The target was a NUDIX hydrolase from Brevibacillus.

Target sequence: MELLHVNVAYVLLYDPDADKVLMVQNEEHWSLPGGKREAGELLCDAAKREAMEETGLSVQVGQIVHVSEKVIGREFATFVTFMGEIVGGELGTTDSEIQASGKALPKQKS

Starting binder sequence: MLQVFILLRDLPDGGMRVTVIILDPDNPPAPIKKFDFPRRFNESDLDAVIDFYQEKFEEAETLDEAEEIAEEFEEALEELNAQ

Predicted complex (target, then binder):
Amino acid sequence: MELLHVNVAYVLLYDPDADKVLMVQNEEHWSLPGGKREAGELLCDAAKREAMEETGLSVQVGQIVHVSEKVIGREFATFVTFMGEIVGGELGTTDSEIQASGKALPKQKS
Amino acid sequence: MLQVFILLRDLPDGGMRVTVIILDPDNPPAPIKKFDFPRRFNESDLDAVIDFYQEKFEEAETLDEAEEIAEEFEEALEELNAQ
Repeated sequence: MELLHVNVAYVLLYDPDADKVLMVQNEEHWSLPGGKREAGELLCDAAKREAMEETGLSVQVGQIVHVSEKVIGREFATFVTFMGEIVGGELGTTDSEIQASGKALPKQKS
Repeated sequence: MLQVFILLRDLPDGGMRVTVIILDPDNPPAPIKKFDFPRRFNESDLDAVIDFYQEKFEEAETLDEAEEIAEEFEEALEELNAQ
């Protein structure tokens, strides 16, 4: 095997009423809550675990909303993004800067 | 790299909403675009349009490029929904 295979799970926490997506800052870049799956872990469980670690929130995950693959350096990465819903916890853990962001366009004429 | 998500939701009146979320890791305020259509799409035709535009979004390097692609996407959806 010439590349390392890794699986990354993200959770999309989108509030359609506020038009905000919860993102976390890792170093100088913003991303969805998420990270690499650990040994023996389902991707849905990785998404939940990473959300708790990064934000302090308990989430429920639902449908997969995006799957992509990319070779990054020496890794063959599979990215799976789940739609998520906050079911508990308290925003504002210390491991990363948490920011909700979003911008709605004016409603298009139909 | 930009991350773009296309979400679909049924509307109470029988139409559909298509939401495009554009995330820029270097600029946390990100555009969220919502397009409402009065009728349900044909699923196979919708999937094909989404697949095509998902690939175009993956090629976008700037928020301005992604927003232009979103406008083209909306126009294509309008034509599809008008059938």

All structures and outcomes here were computed rather than measured, with each effect judged by comparing predicted interfaces.

The first candidate was P28M/D36G. The binder's loop residue P28 had rested against target W30 and Q99, and D36, in strand 3, against target K107. The pair ranked worse than the starting design, which remained the parent. Methionine kept W30 and traded Q99 for target M23, while glycine made no lasting contact. Either mutation could have been responsible.

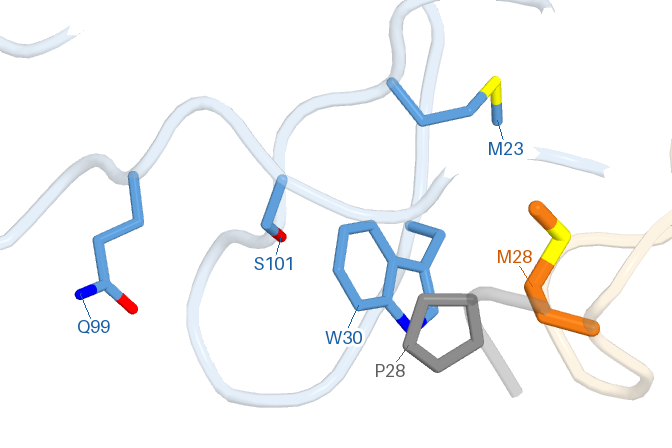
P28M is shown near target M23, W30 and Q99, with the old side chain gray, the new one orange and target residues blue. In every panel, a dashed line is a polar contact in that particular model; a bond that most other predictions lack is treated as absent in the text.

In I21R/K33V, the strand 2 isoleucine had touched target L12, Y14 and V21, and the strand 3 lysine target L105. This candidate was expected to be a far weaker binder. It could not be placed reliably on the target, plausibly because arginine brought a charge into a hydrophobic patch, although K33V may have contributed.

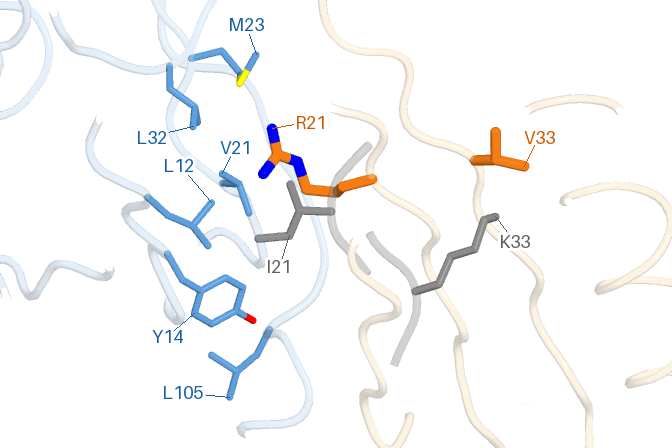
I21R/K33V is shown with target L12, Y14, V21 and L105.

P25Y/P29E replaced two loop prolines. P25 had formed a backbone hydrogen bond with target W30, while P29 had no stable partner. The candidate ranked better and became the parent. Tyrosine lay against target M23, S31 and L32, glutamate grazed target S101, and binder A30 reached target V21. The added packing may have outweighed losing the W30 bond, binder L23's contact with M23 and binder D26's hydrogen bond to target H29.

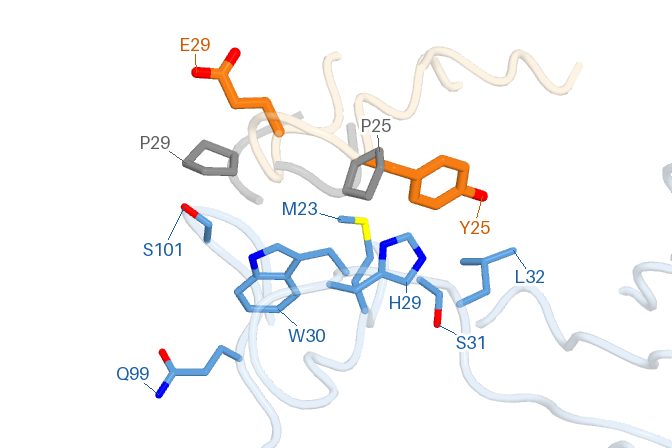
P25Y/P29E appears beside target M23, W30, S31, L32 and S101.

Y25E/P28D changed that tyrosine, which covered target M23, S31 and L32, and the proline beside target W30. It ranked worse than the new parent. In a shifted pose, E25 met target H29 and bonded to the W30 backbone, while D28 added a salt bridge to target K103. These gains apparently did not repay the lost hydrophobic contacts, including those of binder L23 and A30 with target V21.

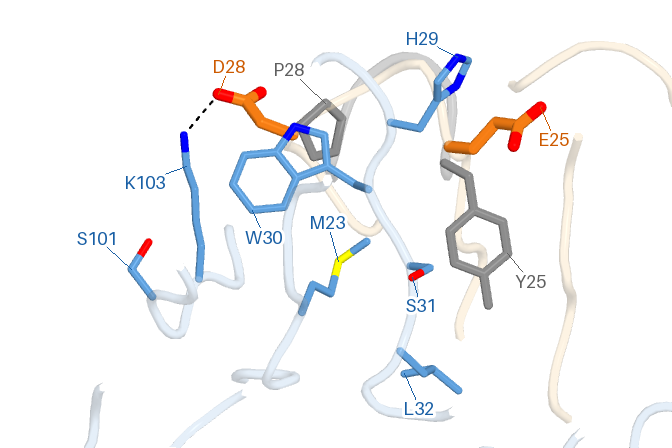
Y25E/P28D is drawn with target M23, H29, W30 and K103.

Next came L7M/A30G. L7, in strand 1, had contacted target Y14 and M83, and the loop's A30 target V21. A weaker binder was predicted. Methionine kept both partners, but glycine left V21 and only brushed target S101, and binder K34 lost its hydrogen bond to the backbone of target P16. Removing alanine's methyl group was a possible cause, though it was not tested alone.

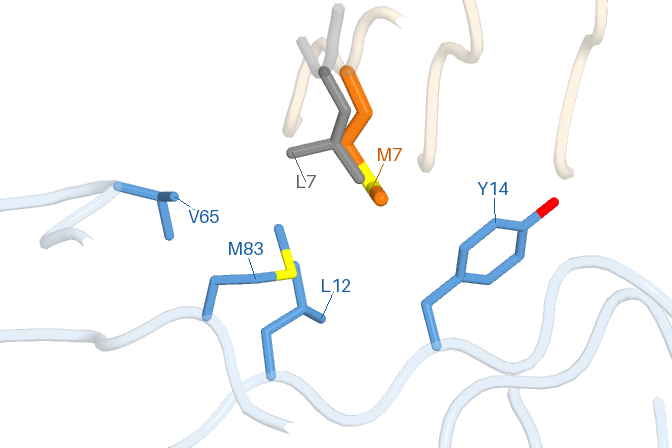
L7M is shown among target L12, Y14, V65 and M83.

Q3Y/I32L altered a strand 1 glutamine hydrogen-bonded to target H66 and a strand 3 isoleucine lying against target Y14 and D19. It ranked far worse. Leucine retained both neighbors, but tyrosine found none, and the binder moved, breaking its A30 and K34 links to target V21 and P16. Losing the H66 bond or changing the branching at position 32 could have unsettled the fit.

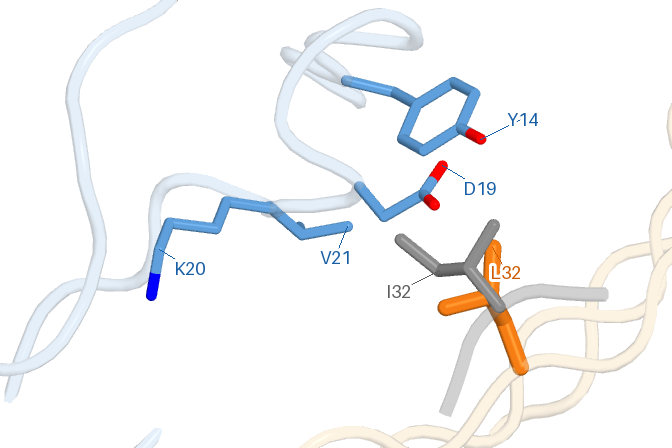
I32L appears with target Y14, D19, K20 and V21.

Before I21Y/E29D, binder I21 had sat on target Y14 and V21, with E29 just reaching target S101. The result was expected to bind far more weakly. Aspartate made no lasting contact, whereas tyrosine added target L12 and M83. Yet the pose shifted, and binder T19 came off Y14 and A30 off V21, suggesting that the ring was too bulky despite its extra contacts.

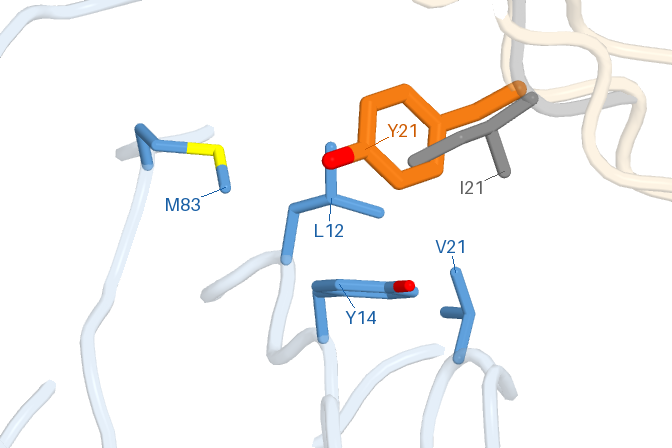
I21Y is drawn among target L12, Y14, V21 and M83.

Q3S/Y25I exchanged the glutamine bonded to target H66 and the tyrosine on target M23, S31 and L32. This candidate ranked far below the parent. Serine, probably too short, lost H66, and in an altered pose isoleucine lay against target H29 and W30. As with Y25E, recovering the backbone bond to W30 did not appear to be enough.

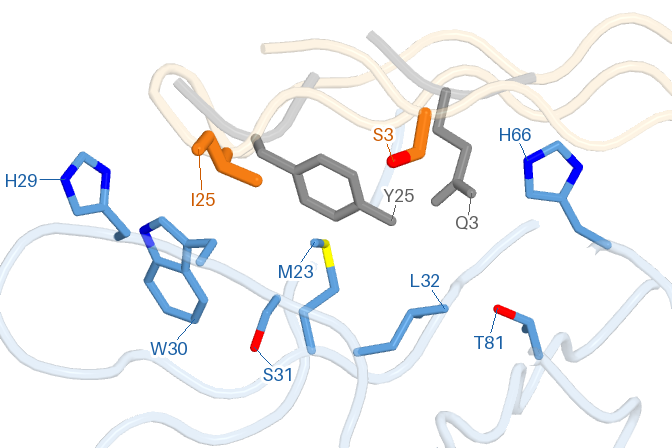
Q3S/Y25I is shown with target M23, H29, W30 and H66.

P28L/I32Y involved the proline on target W30 and the isoleucine on target Y14 and D19. The prediction was a far weaker binder. Leucine stayed on W30. Tyrosine hydrogen-bonded to D19 and engaged target G102 through L105, partly by backbone bonds, but left Y14, while binder L23 left target V21. Those hydrophobic contacts may have mattered more than the new ones.

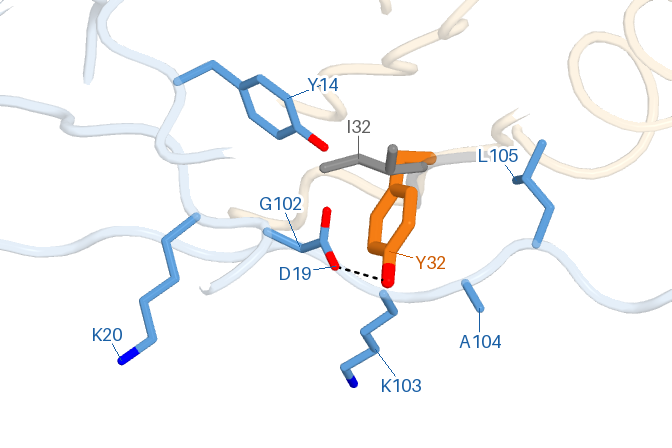
I32Y appears near target Y14, D19 and G102 through L105.

A30E/I32Y paired the same mutation of I32, the neighbor of target Y14 and D19, with a change to the alanine on target V21. It ranked far worse. The binder shifted, leaving glutamate without a stable partner and tyrosine touching only target K103. Withdrawal of both positions from the Y14 and V21 surface was the likely cost.

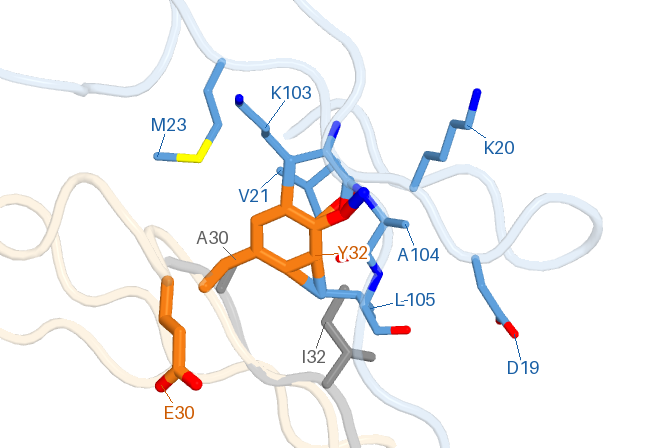
A30E/I32Y is shown near target D19, V21 and K103, with the old binder laid onto the new pose.

In P28D/A30V, the original loop residues had touched target W30 and V21, respectively. The candidate was expected to be a weaker binder. Both replacements preserved those contacts, but binder L23 lost target V21, Y25 lost target M23, and K34 lost its bond to target P16. The damage therefore seemed indirect, perhaps passed along by a reshaped loop.

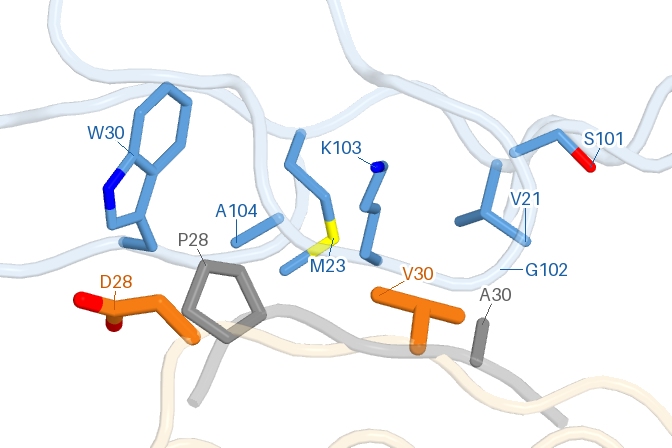
P28D/A30V is drawn beside target V21, M23 and W30.

F5S/K34F changed strands 1 and 3. F5 had nestled among target L12, L32, V65, H66 and T81, and K34 had made a salt bridge to target D19 alongside its bond to target P16. The pair ranked far worse, and no dependable binding arrangement emerged. Removing a hydrophobic anchor and a charge pair together probably explained this, but their shares could not be separated.

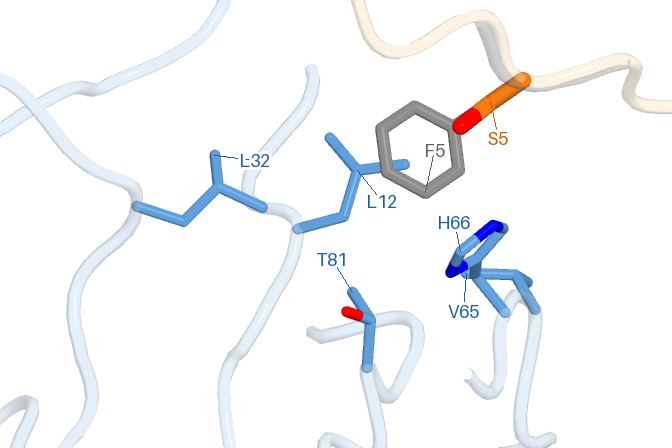
F5S is shown among target L12, L32, V65, H66 and T81, with the variant laid onto the parent's pose.

D10P/E79R altered residues in strand 1 and helix 2 that had no regular contact with the target. It ranked about level with the parent and was not kept. Neither new residue engaged the target, which presumably explained the lack of effect.

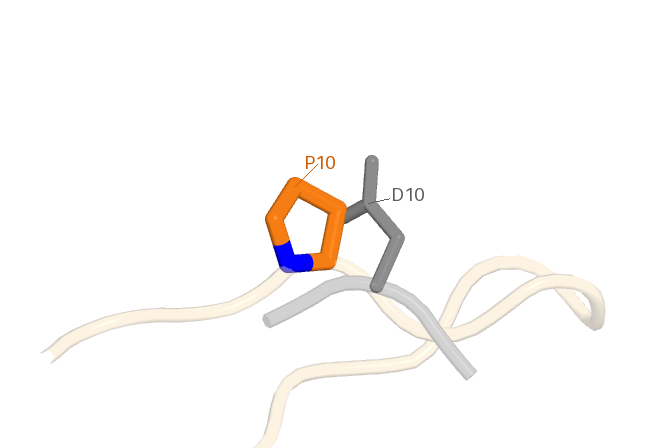
D10P is shown with no target residue near enough to draw.

P28G/E74R replaced the loop proline on target W30 and a helix 2 glutamate with no target partner. It was expected to be a stronger binder and became the parent. Glycine only skimmed target M23 and W30, and arginine made no lasting contact. However, binder Y25 now lay against W30 and bonded to its backbone, although A30 left target V21. Glycine's flexibility may have let the loop settle, but a contribution from E74R could not be excluded.

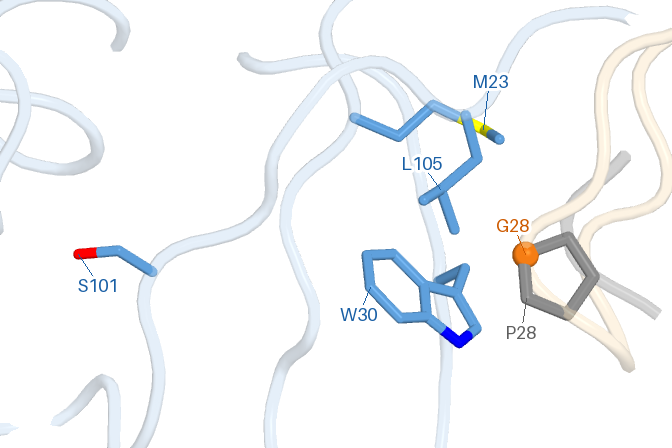
P28G appears with target M23, W30, S101 and L105.

F5W/E29F changed the phenylalanine among target L12, L32, V65, H66 and T81, and the glutamate now grazing target M23. It ranked far worse than the new parent. Tryptophan lost both leucines, while F29 still only grazed M23. The larger ring at position 5 probably could not seat as phenylalanine had.

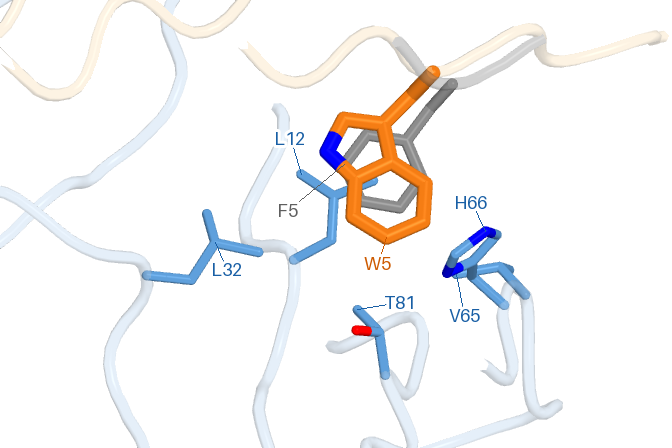
F5W is drawn among target L12, L32, V65, H66 and T81.

L2I/Q83N modified the two ends of the binder, where neither residue had held the target. Predicted binding was essentially unchanged, and the parent stayed. The replacements also lacked stable contacts, so they likely had little to influence.

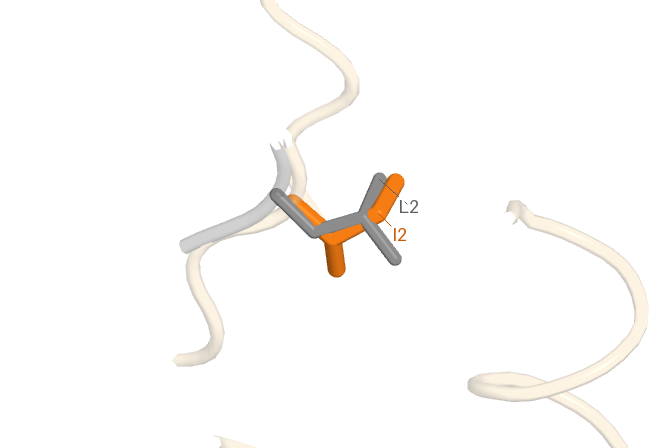
L2I appears without any target residue in drawing range.

K33R/D47Q concerned positions in strand 3 and helix 1, both without a consistent target partner in this parent. The candidate ranked about the same and was not carried forward. Neither new side chain gained a partner, consistent with a minor role in binding.

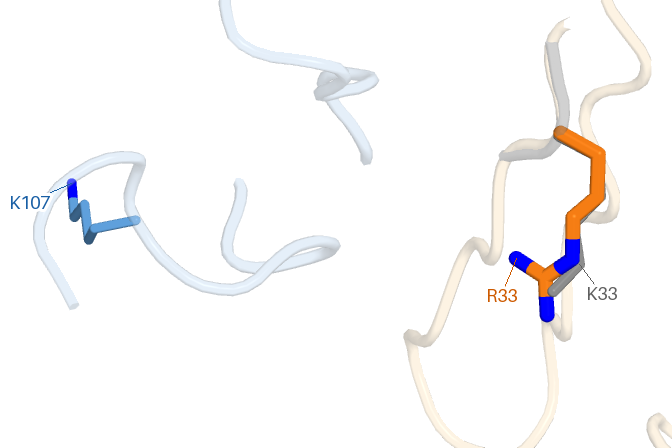
K33R is shown with target K107.

In A30L/I32N, the alanine had lightly touched target M23, and the isoleucine had rested on target Y14, D19 and K20. A far weaker binder was expected. Leucine reached target K20 and V21, while asparagine hydrogen-bonded to D19 but gave up Y14 and K20. A polar bond again seemed a poor substitute for isoleucine's packing.

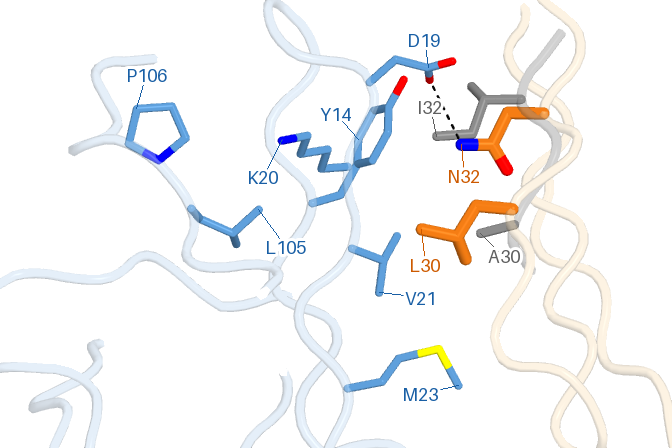
A30L/I32N is drawn with target Y14, D19, K20 and V21.

Y25I/A30W replaced the tyrosine that lay on target M23, W30 and S31 and bonded to the W30 backbone, plus the alanine near M23. It ranked far worse. Isoleucine kept only packing against target W30. The new tryptophan spread across target M23, W30, G102 and K103, bonding to the G102 backbone, but binder L23 lost target V21. The added bulk apparently could not replace the tyrosine's interactions.

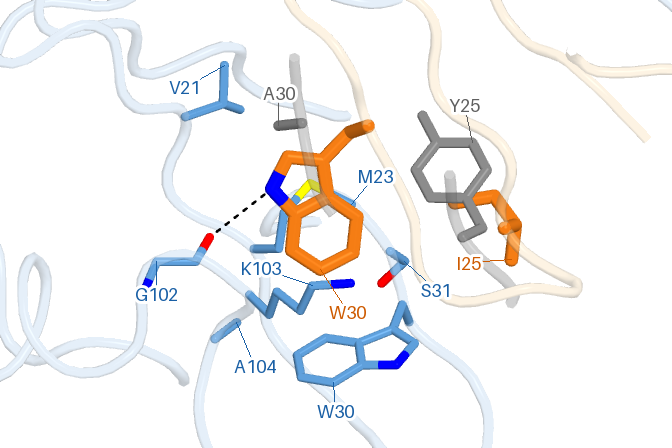
Y25I/A30W appears beside target M23, W30, S31, G102 and K103.

The best design overall carried P25Y/P28G/P29E/E74R. It ranked far better than the start, and its interface was predicted with confidence.

Final binder sequence: MLQVFILLRDLPDGGMRVTVIILDYDNGEAPIKKFDFPRRFNESDLDAVIDFYQEKFEEAETLDEAEEIAEEFREALEELNAQ

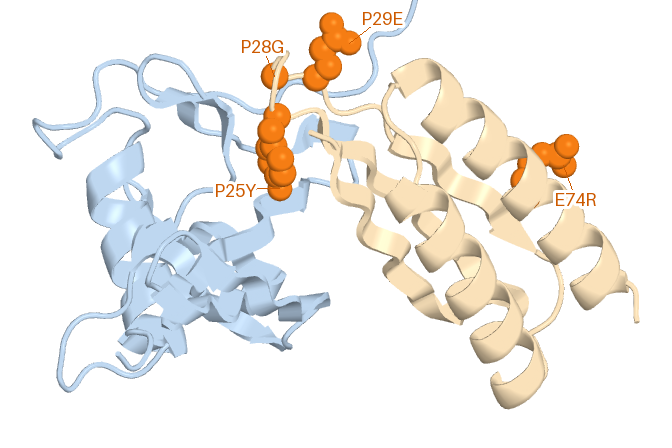
The final complex is shown with the target pale blue, the binder pale orange and side chains that differ from the start as orange spheres.

The predictions favored closely fitted hydrophobic side chains on the binder's strands: phenylalanine at 5 among target L12, L32, V65, H66 and T81, with L7, T19, I21 and I32 around target Y14, and L23 on target V21, M23 and L32. Polar links completed this face, from binder Q3 to target H66 and from binder K34 to target P16 and D19. In the binder's loop, they favored tyrosine at 25 against target M23, W30 and S31, glycine at 28 and alanine at 30.

Because mutations came in pairs, these preferences remained inferences. The predictions argued against charge or bulk at binder position 21, a smaller or larger residue at 5, and replacing Y25, A30 or I32. They also gave no reward to candidates that reached toward target G102 through L105 while loosening their hold on target Y14 or V21.